How does a binder grip a surface made largely of flexible, oily side chains interspersed with polar amides? That is the problem posed by the nucleoid-associated protein TBR22_10830 from Acidobacteriota, whose site combines methionine-rich helices with a loop of leucine, glycine and proline.

Target sequence, possibly a single domain: MTKADQTGIPKAEGRMTKADEVQMNIQKMMQQAQQMQEKMQRQMAETVIEATAGGGLVSVKVNGAKQLLAITLDPEAVNKDDVEMLQDAILAAVQDAQRKADEKMNSTMSGMLGGLKLPGM

Starting binder, a 90-residue minibinder: SNIEKKRQKQIKKFKRQLKALKRHAKKLERQLEELKKQGKTDSSEYGELEENLAINKFFQEVYEQFIEGLEEGMDVDKLLEQADKIYNPQ

A model of the two together, with the target as the first chain:
Amino acid sequence: MTKADQTGIPKAEGRMTKADEVQMNIQKMMQQAQQMQEKMQRQMAETVIEATAGGGLVSVKVNGAKQLLAITLDPEAVNKDDVEMLQDAILAAVQDAQRKADEKMNSTMSGMLGGLKLPGM
Amino acid sequence: SNIEKKRQKQIKKFKRQLKALKRHAKKLERQLEELKKQGKTDSSEYGELEENLAINKFFQEVYEQFIEGLEEGMDVDKLLEQADKIYNPQ
Repeated sequence: MTKADQTGIPKAEGRMTKADEVQMNIQKMMQQAQQMQEKMQRQMAETVIEATAGGGLVSVKVNGAKQLLAITLDPEAVNKDDVEMLQDAILAAVQDAQRKADEKMNSTMSGMLGGLKLPGM
Repeated sequence: SNIEKKRQKQIKKFKRQLKALKRHAKKLERQLEELKKQGKTDSSEYGELEENLAINKFFQEVYEQFIEGLEEGMDVDKLLEQADKIYNPQ
């Protein structure tokens, strides 16, 4: 109901206030931020991070989103008399890979903002 | 009033943050210029700095709009809610 007839728009309808312009710009910026997040998510999903444990006998790959991509075990890492050692090595490799993924994300944010925390956070 | 004091405090905070973003952008620009002088404009490092600068400039615009919105009388709490959606989009 904010529009008059087909051509006779009231002054408020045909001419935005400064506050209206700011609000429209903020909505446009929300759309831009979503696009930037999608691009960053794709880039992080394409980044492969590898970590090893157990003297190199256990290798794990995650992507930048911390999704597990692969676990590689050297047969010499498999000792059925000490399954706990293998479990610990796998866990250590996964945790290290995830830590490296977090460091990559933090480095990316620091490079953009110089350590500034975003408003509203 | 308390509402106006809250608004002015938030404007001052945003202006300090915008100033910090601008200082960092100048640092990024100097790093890009240094790589250009070294003939490394095709390097991955140069491309990363370009992207960082572009994102930095986007957030400078966000801060500028927030400051203008507060100066035009927008509610501080509603503006901060919108800021959260920019920084945590879904």

All structures and effects here are computed by comparing predicted interfaces, and none is measured.

## Candidate 1: Ile55Thr

Could Ile55Thr, in the binder's second helix, boost affinity for the target?

Result: No, predicted binding stays about level. Threonine is smaller and more polar, yet rests against the target's Met36 and Met112 as isoleucine does. Binder Glu68 gains a salt bridge to target Lys18. The starting design remains the running best.

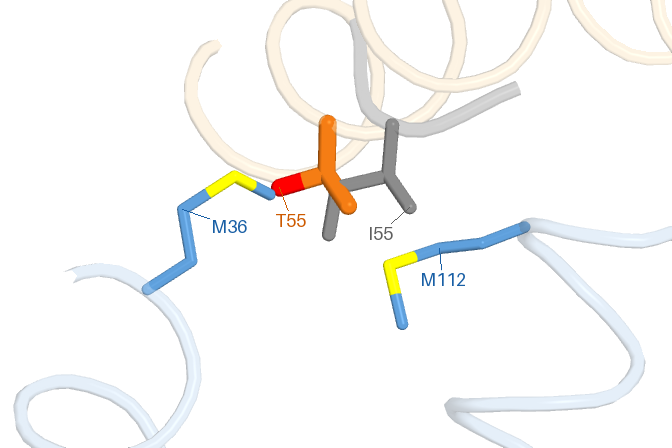
Ile55Thr beside target Met36 and Met112, with the old side chain gray, the new one orange and target residues blue. Only one of the repeated predictions is pictured each time, with dashes for its possible hydrogen bonds; some don't hold up in repeat predictions, and the text doesn't count them.

## Candidate 2: Gln65Phe and Tyr87Arg

Does the Gln65Phe, Tyr87Arg variant outperform the running best?

Result: No, it is predicted to bind far more weakly. Originally, Gln65 hydrogen-bonds to target Asn25, while Tyr87, in the third helix, covers target Leu118, Pro119 and Met121. The pair removes a polar partner and puts charge at an oily patch, but with no reliable placement of the binder, we cannot apportion blame.

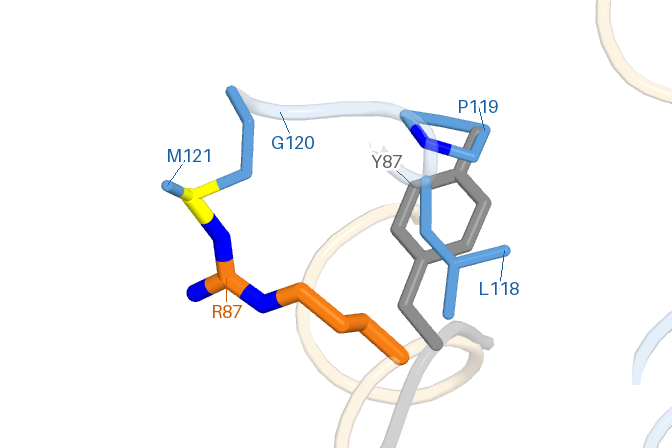
Tyr87Arg with target Leu118, Pro119, Gly120 and Met121.

## Candidate 3: Gln17Glu and Gly69Ala

What's the binding verdict on Gln17Glu with Gly69Ala?

Result: Unfavorable, with weaker predicted binding. Glu17, in the first helix, still touches target Leu116, while Ala69, in the second, grazes target Ile26 as well as Val22. Binder Phe66 loses Ile26. Charge beside a leucine or crowding by the new methyl could be responsible. Neither replacement is kept.

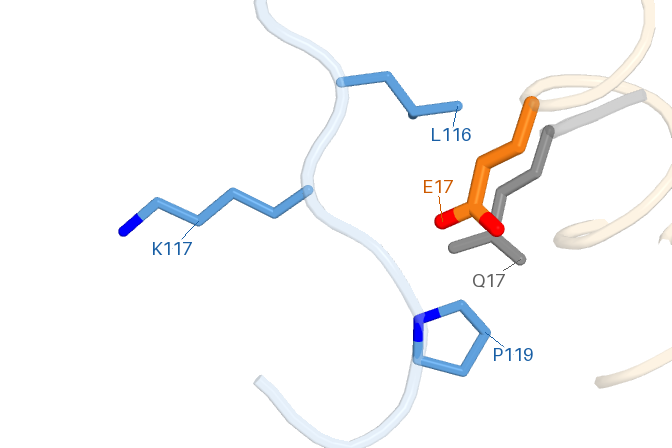
Gln17Glu with target Leu116, Lys117 and Pro119.

## Candidate 4: Tyr63Trp

Could Tyr63Trp, in the second helix, strengthen binding?

Result: No, modelled binding is about the same. The larger ring retains target Pro119 and reaches Leu116, but binder Phe59 loses target Leu118. Gains and losses may cancel, and tyrosine stays.

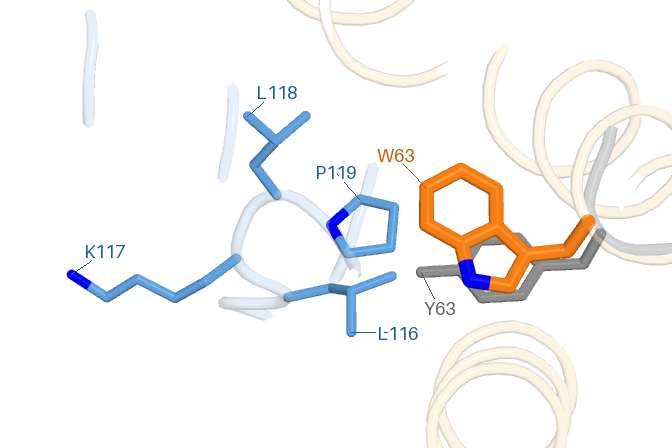
Tyr63Trp with target Leu116, Lys117, Leu118 and Pro119.

## Candidate 5: Phe58Val

Does the Phe58Val variant bind better than the running best?

Result: No, it falls far behind in the prediction. From the second helix, Phe58 spreads across target Met29, Gln32, Ala33 and Met36. With valine, the complex cannot be modelled confidently. A short, branched side chain probably cannot replace a broad ring against those methionines.

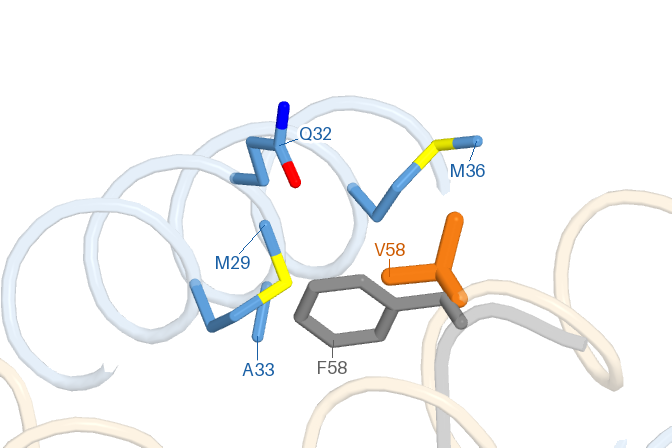
Phe58Val with target Met29, Gln32, Ala33 and Met36.

## Candidate 6: Phe66Tyr

What's the verdict on Phe66Tyr, in the second helix?

Result: Unfavorable, as predicted binding weakens. Phenylalanine touches target Ile26 and Pro119, whereas tyrosine keeps only Ile26. The salt bridge from binder Glu51 to target Lys39 also disappears, although Glu68 gains one to Lys18. The hydroxyl may fit poorly in these nonpolar surroundings, and Phe66 stays.

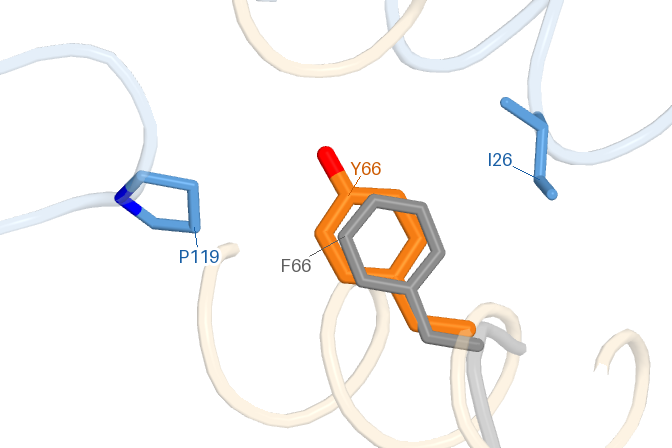
Phe66Tyr with target Ile26 and Pro119.

## Candidate 7: Ala20Ser

Could Ala20Ser, in the first helix, raise affinity?

Result: No, computed binding hardly moves. Alanine only brushes target Leu116, and serine makes no lasting contact, so there seems little to lose. The starting design is still the running best.

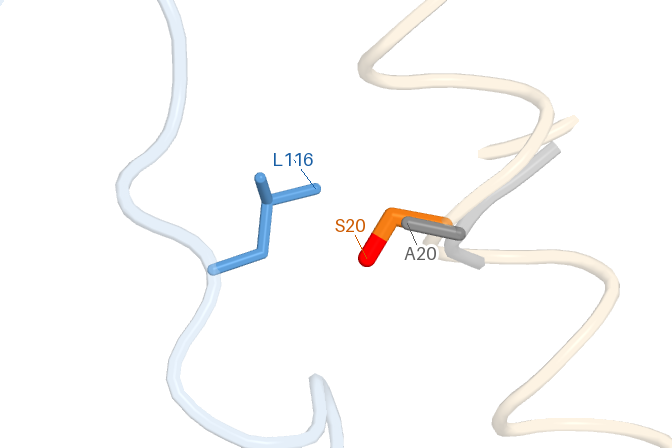
Ala20Ser near target Leu116.

## Candidate 8: Tyr87Phe

Does the Tyr87Phe variant outperform the running best?

Result: Yes, it is predicted to bind more strongly. The ring keeps target Leu118 and Pro119 while giving up Met121, and neighboring binder Ile86 picks up target Ala33. Shedding the hydroxyl plausibly suits this hydrophobic patch. The Glu68 bridge to target Lys18 appears too, but it also accompanies level and weaker candidates, so it explains little. Phe87 is carried forward.

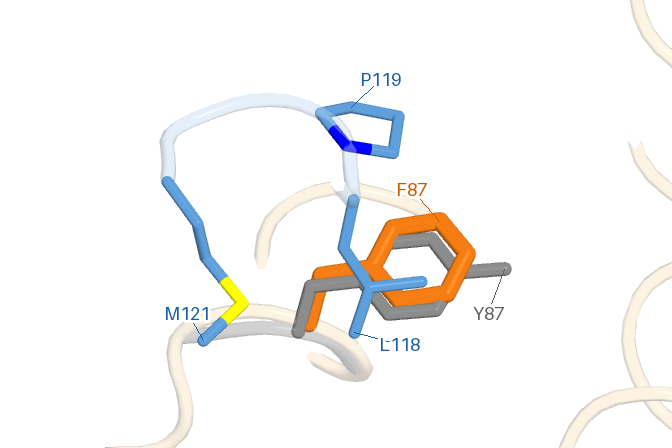
Tyr87Phe with target Leu118, Pro119 and Met121.

## Candidate 9: Gln65Phe

What's the binding verdict on Gln65Phe alone?

Result: Unfavorable, with a large predicted loss. Glutamine, in the second helix, hydrogen-bonds to target Asn25 and leans on Met29. Phenylalanine cannot make that bond, and no dependable binding arrangement emerges. This replacement therefore appears damaging without Arg87, and it is dropped.

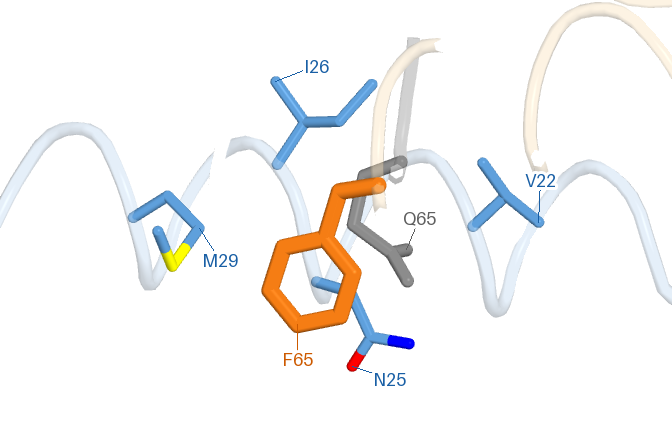
Gln65Phe with target Val22, Asn25, Ile26 and Met29.

## Candidate 10: Phe58Ile and Asn88Asp

Could Phe58Ile with Asn88Asp boost affinity?

Result: No, predicted binding drops sharply. In the running best, Phe58 covers target Met29, Gln32 and Met36, and Asn88, just past the third helix, hydrogen-bonds to the backbone of target Pro119. Isoleucine lacks the ring, and aspartate cannot donate that bond. The variant's position on the target is uncertain, and either change could contribute.

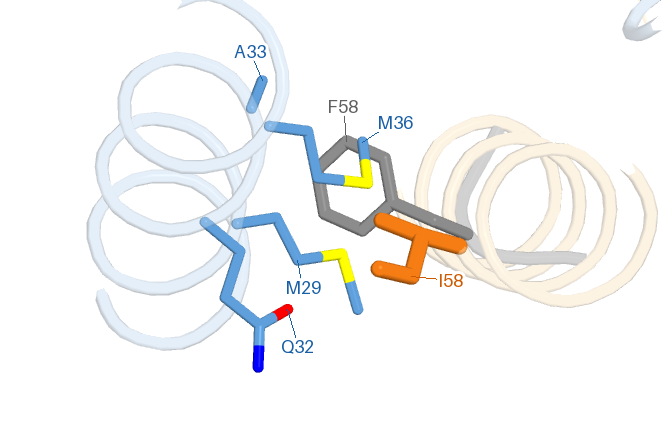
Phe58Ile with target Met29, Gln32, Ala33 and Met36.

## Candidate 11: Ile55Val

Does the Ile55Val variant bind better than the running best?

Result: Yes, the prediction puts it ahead. Valine keeps target Met36 and Met112, while binder Ile86 loses target Ala33, so the contacts do not explain the gain. Perhaps a smaller side chain fits better if it stays nonpolar, which threonine does not. Val55 joins Phe87 in the running best.

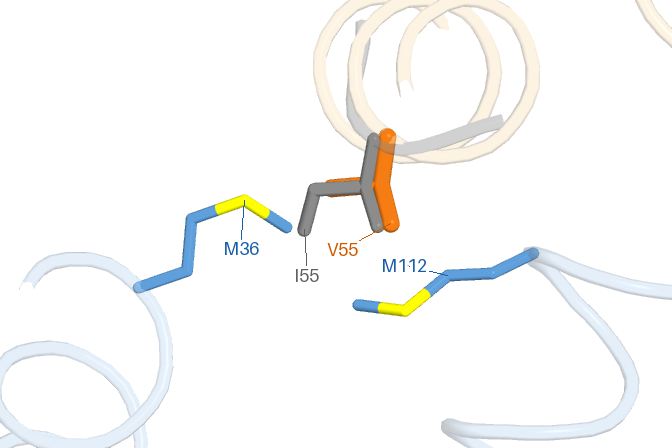
Ile55Val with target Met36 and Met112.

## Candidate 12: Phe59Leu and Gln90Glu

What's the verdict on Phe59Leu with Gln90Glu?

Result: Unfavorable, with weaker modelled binding. In the second helix, Phe59 touches target Leu113 and Leu118, but leucine reaches only Leu118. The terminal residue loses its faint touch on target Gln34 and Gln37. Binder Leu21 also loses Leu113, and Asn56 its hydrogen bond to the target's Met112 backbone. The smaller side chain may loosen this region, though its effect is not isolated. Both are dropped.

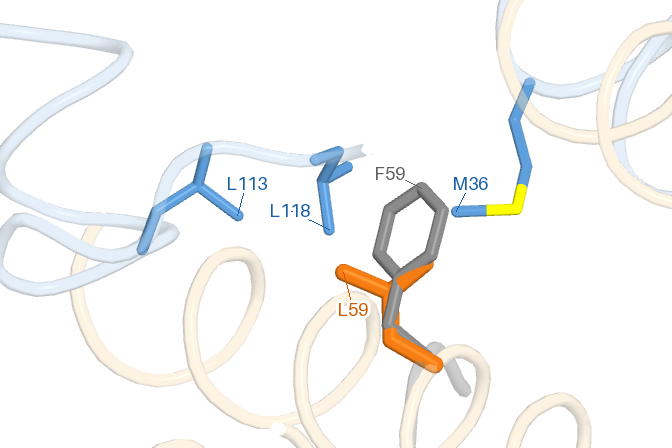
Phe59Leu with target Met36, Leu113 and Leu118.

## Candidate 13: Gln65Phe

Could Gln65Phe strengthen binding now that Val55 is present?

Result: No, predicted binding is again far weaker. This time the ring can be placed against target Asn25 and Met29, but the hydrogen bond is gone. Binder Glu68 loses target Lys18, and Met74 loses Ala19 and Gln23. Bulk apparently disturbs the neighbors without making up for the missing bond, so Gln65 stays.

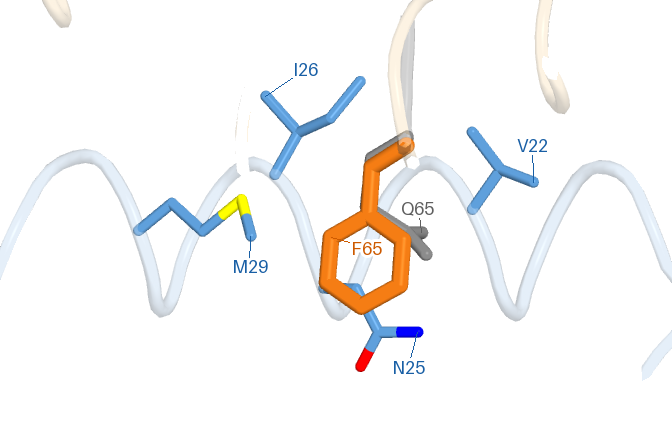
Gln65Phe with target Val22, Asn25, Ile26 and Met29.

## Candidate 14: Val62Ala and Tyr63His

Does the Val62Ala, Tyr63His variant outperform the running best?

Result: Yes, stronger binding is predicted. Alanine keeps valine's contact with target Met29. Tyr63 touches target Leu116 in the running best, whereas histidine meets Leu118, and binder Asn88 gains target Gly120. Smaller side chains may let the second helix settle more comfortably, but neither earns separate credit. Both are carried forward.

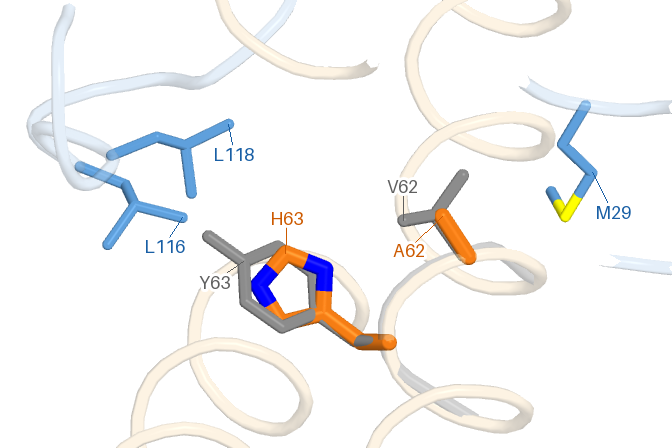
Val62Ala and Tyr63His with target Met29, Leu116 and Leu118.

## Candidate 15: Glu61Ala

What's the binding verdict on Glu61Ala, in the second helix?

Result: Indifferent, with no real predicted change. Glutamate lies against target Met29, which alanine only skims, while binder Ala20 gains target Leu116. The Met29 contact seems dispensable at this position, and the running best is unchanged.

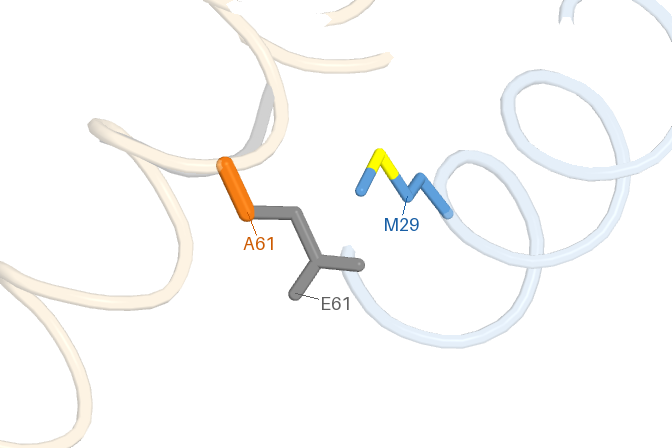
Glu61Ala beside target Met29.

## Candidate 16: Gln65Ser and Glu68Gln

Could Gln65Ser with Glu68Gln boost affinity?

Result: No, binding is expected to stay about level. Serine packs less against target Asn25 but preserves the hydrogen bond. A helical turn away, Gln68 keeps target Val22 and loses Lys18, while binder Asn88 regains its bond to the Pro119 backbone. Position 65 seems to need polarity more than length. The pair is not adopted.

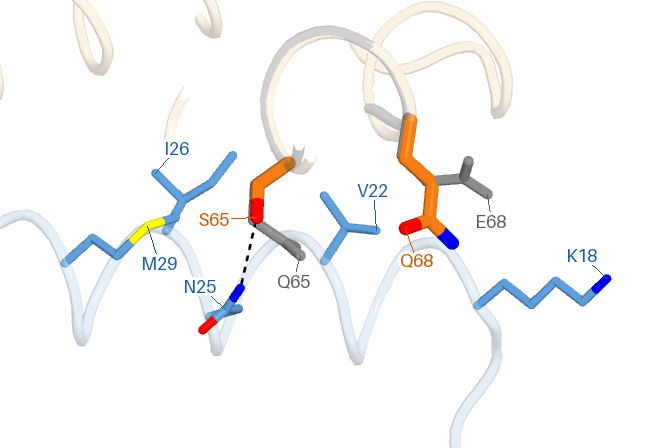
Gln65Ser and Glu68Gln with target Lys18, Val22, Asn25, Ile26 and Met29.

## What does this target want?

The best design overall is candidate 14, carrying Ile55Val, Val62Ala, Tyr63His and Tyr87Phe. It is predicted to bind far better than the start, with a confidently modelled interface.

Final sequence: SNIEKKRQKQIKKFKRQLKALKRHAKKLERQLEELKKQGKTDSSEYGELEENLAVNKFFQEAHEQFIEGLEEGMDVDKLLEQADKIFNPQ

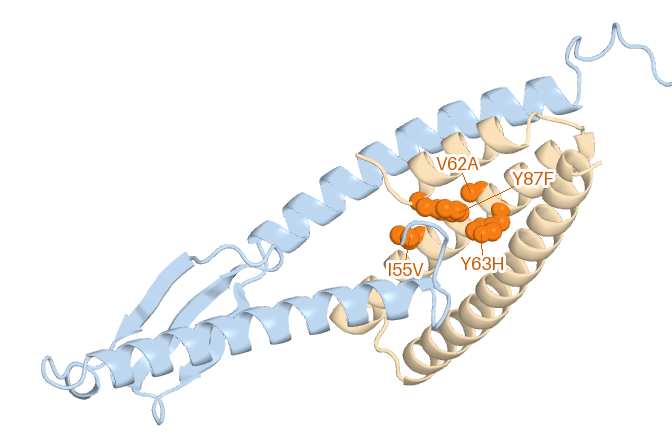
The final complex, with the target pale blue, the binder pale orange and side chains that differ from the start as orange spheres.

The predictions favor an aromatic core on the binder: Phe58 across the target's Met29 and Met36, Phe66 on Ile26, and Phe87 on Leu118 and Pro119. Phe59 on Leu113 and Leu118 probably belongs here too, though it is only replaced as part of a pair. Around these rings, they favor compact side chains, namely nonpolar Val55 and the combination of Ala62 with His63.

They also favor a hydrogen-bonding side chain at binder position 65, facing target Asn25. Binder His24 and Asn56 bond to the target's backbone and Glu51 pairs with its Lys39, although their importance is untested. Binder positions 20 and 61 appear tolerant.

What should we avoid? The predictions discourage swapping Phe58 for a branched aliphatic residue, adding a hydroxyl to the ring at 66 or 87, and putting phenylalanine at 65, where the target offers a polar partner.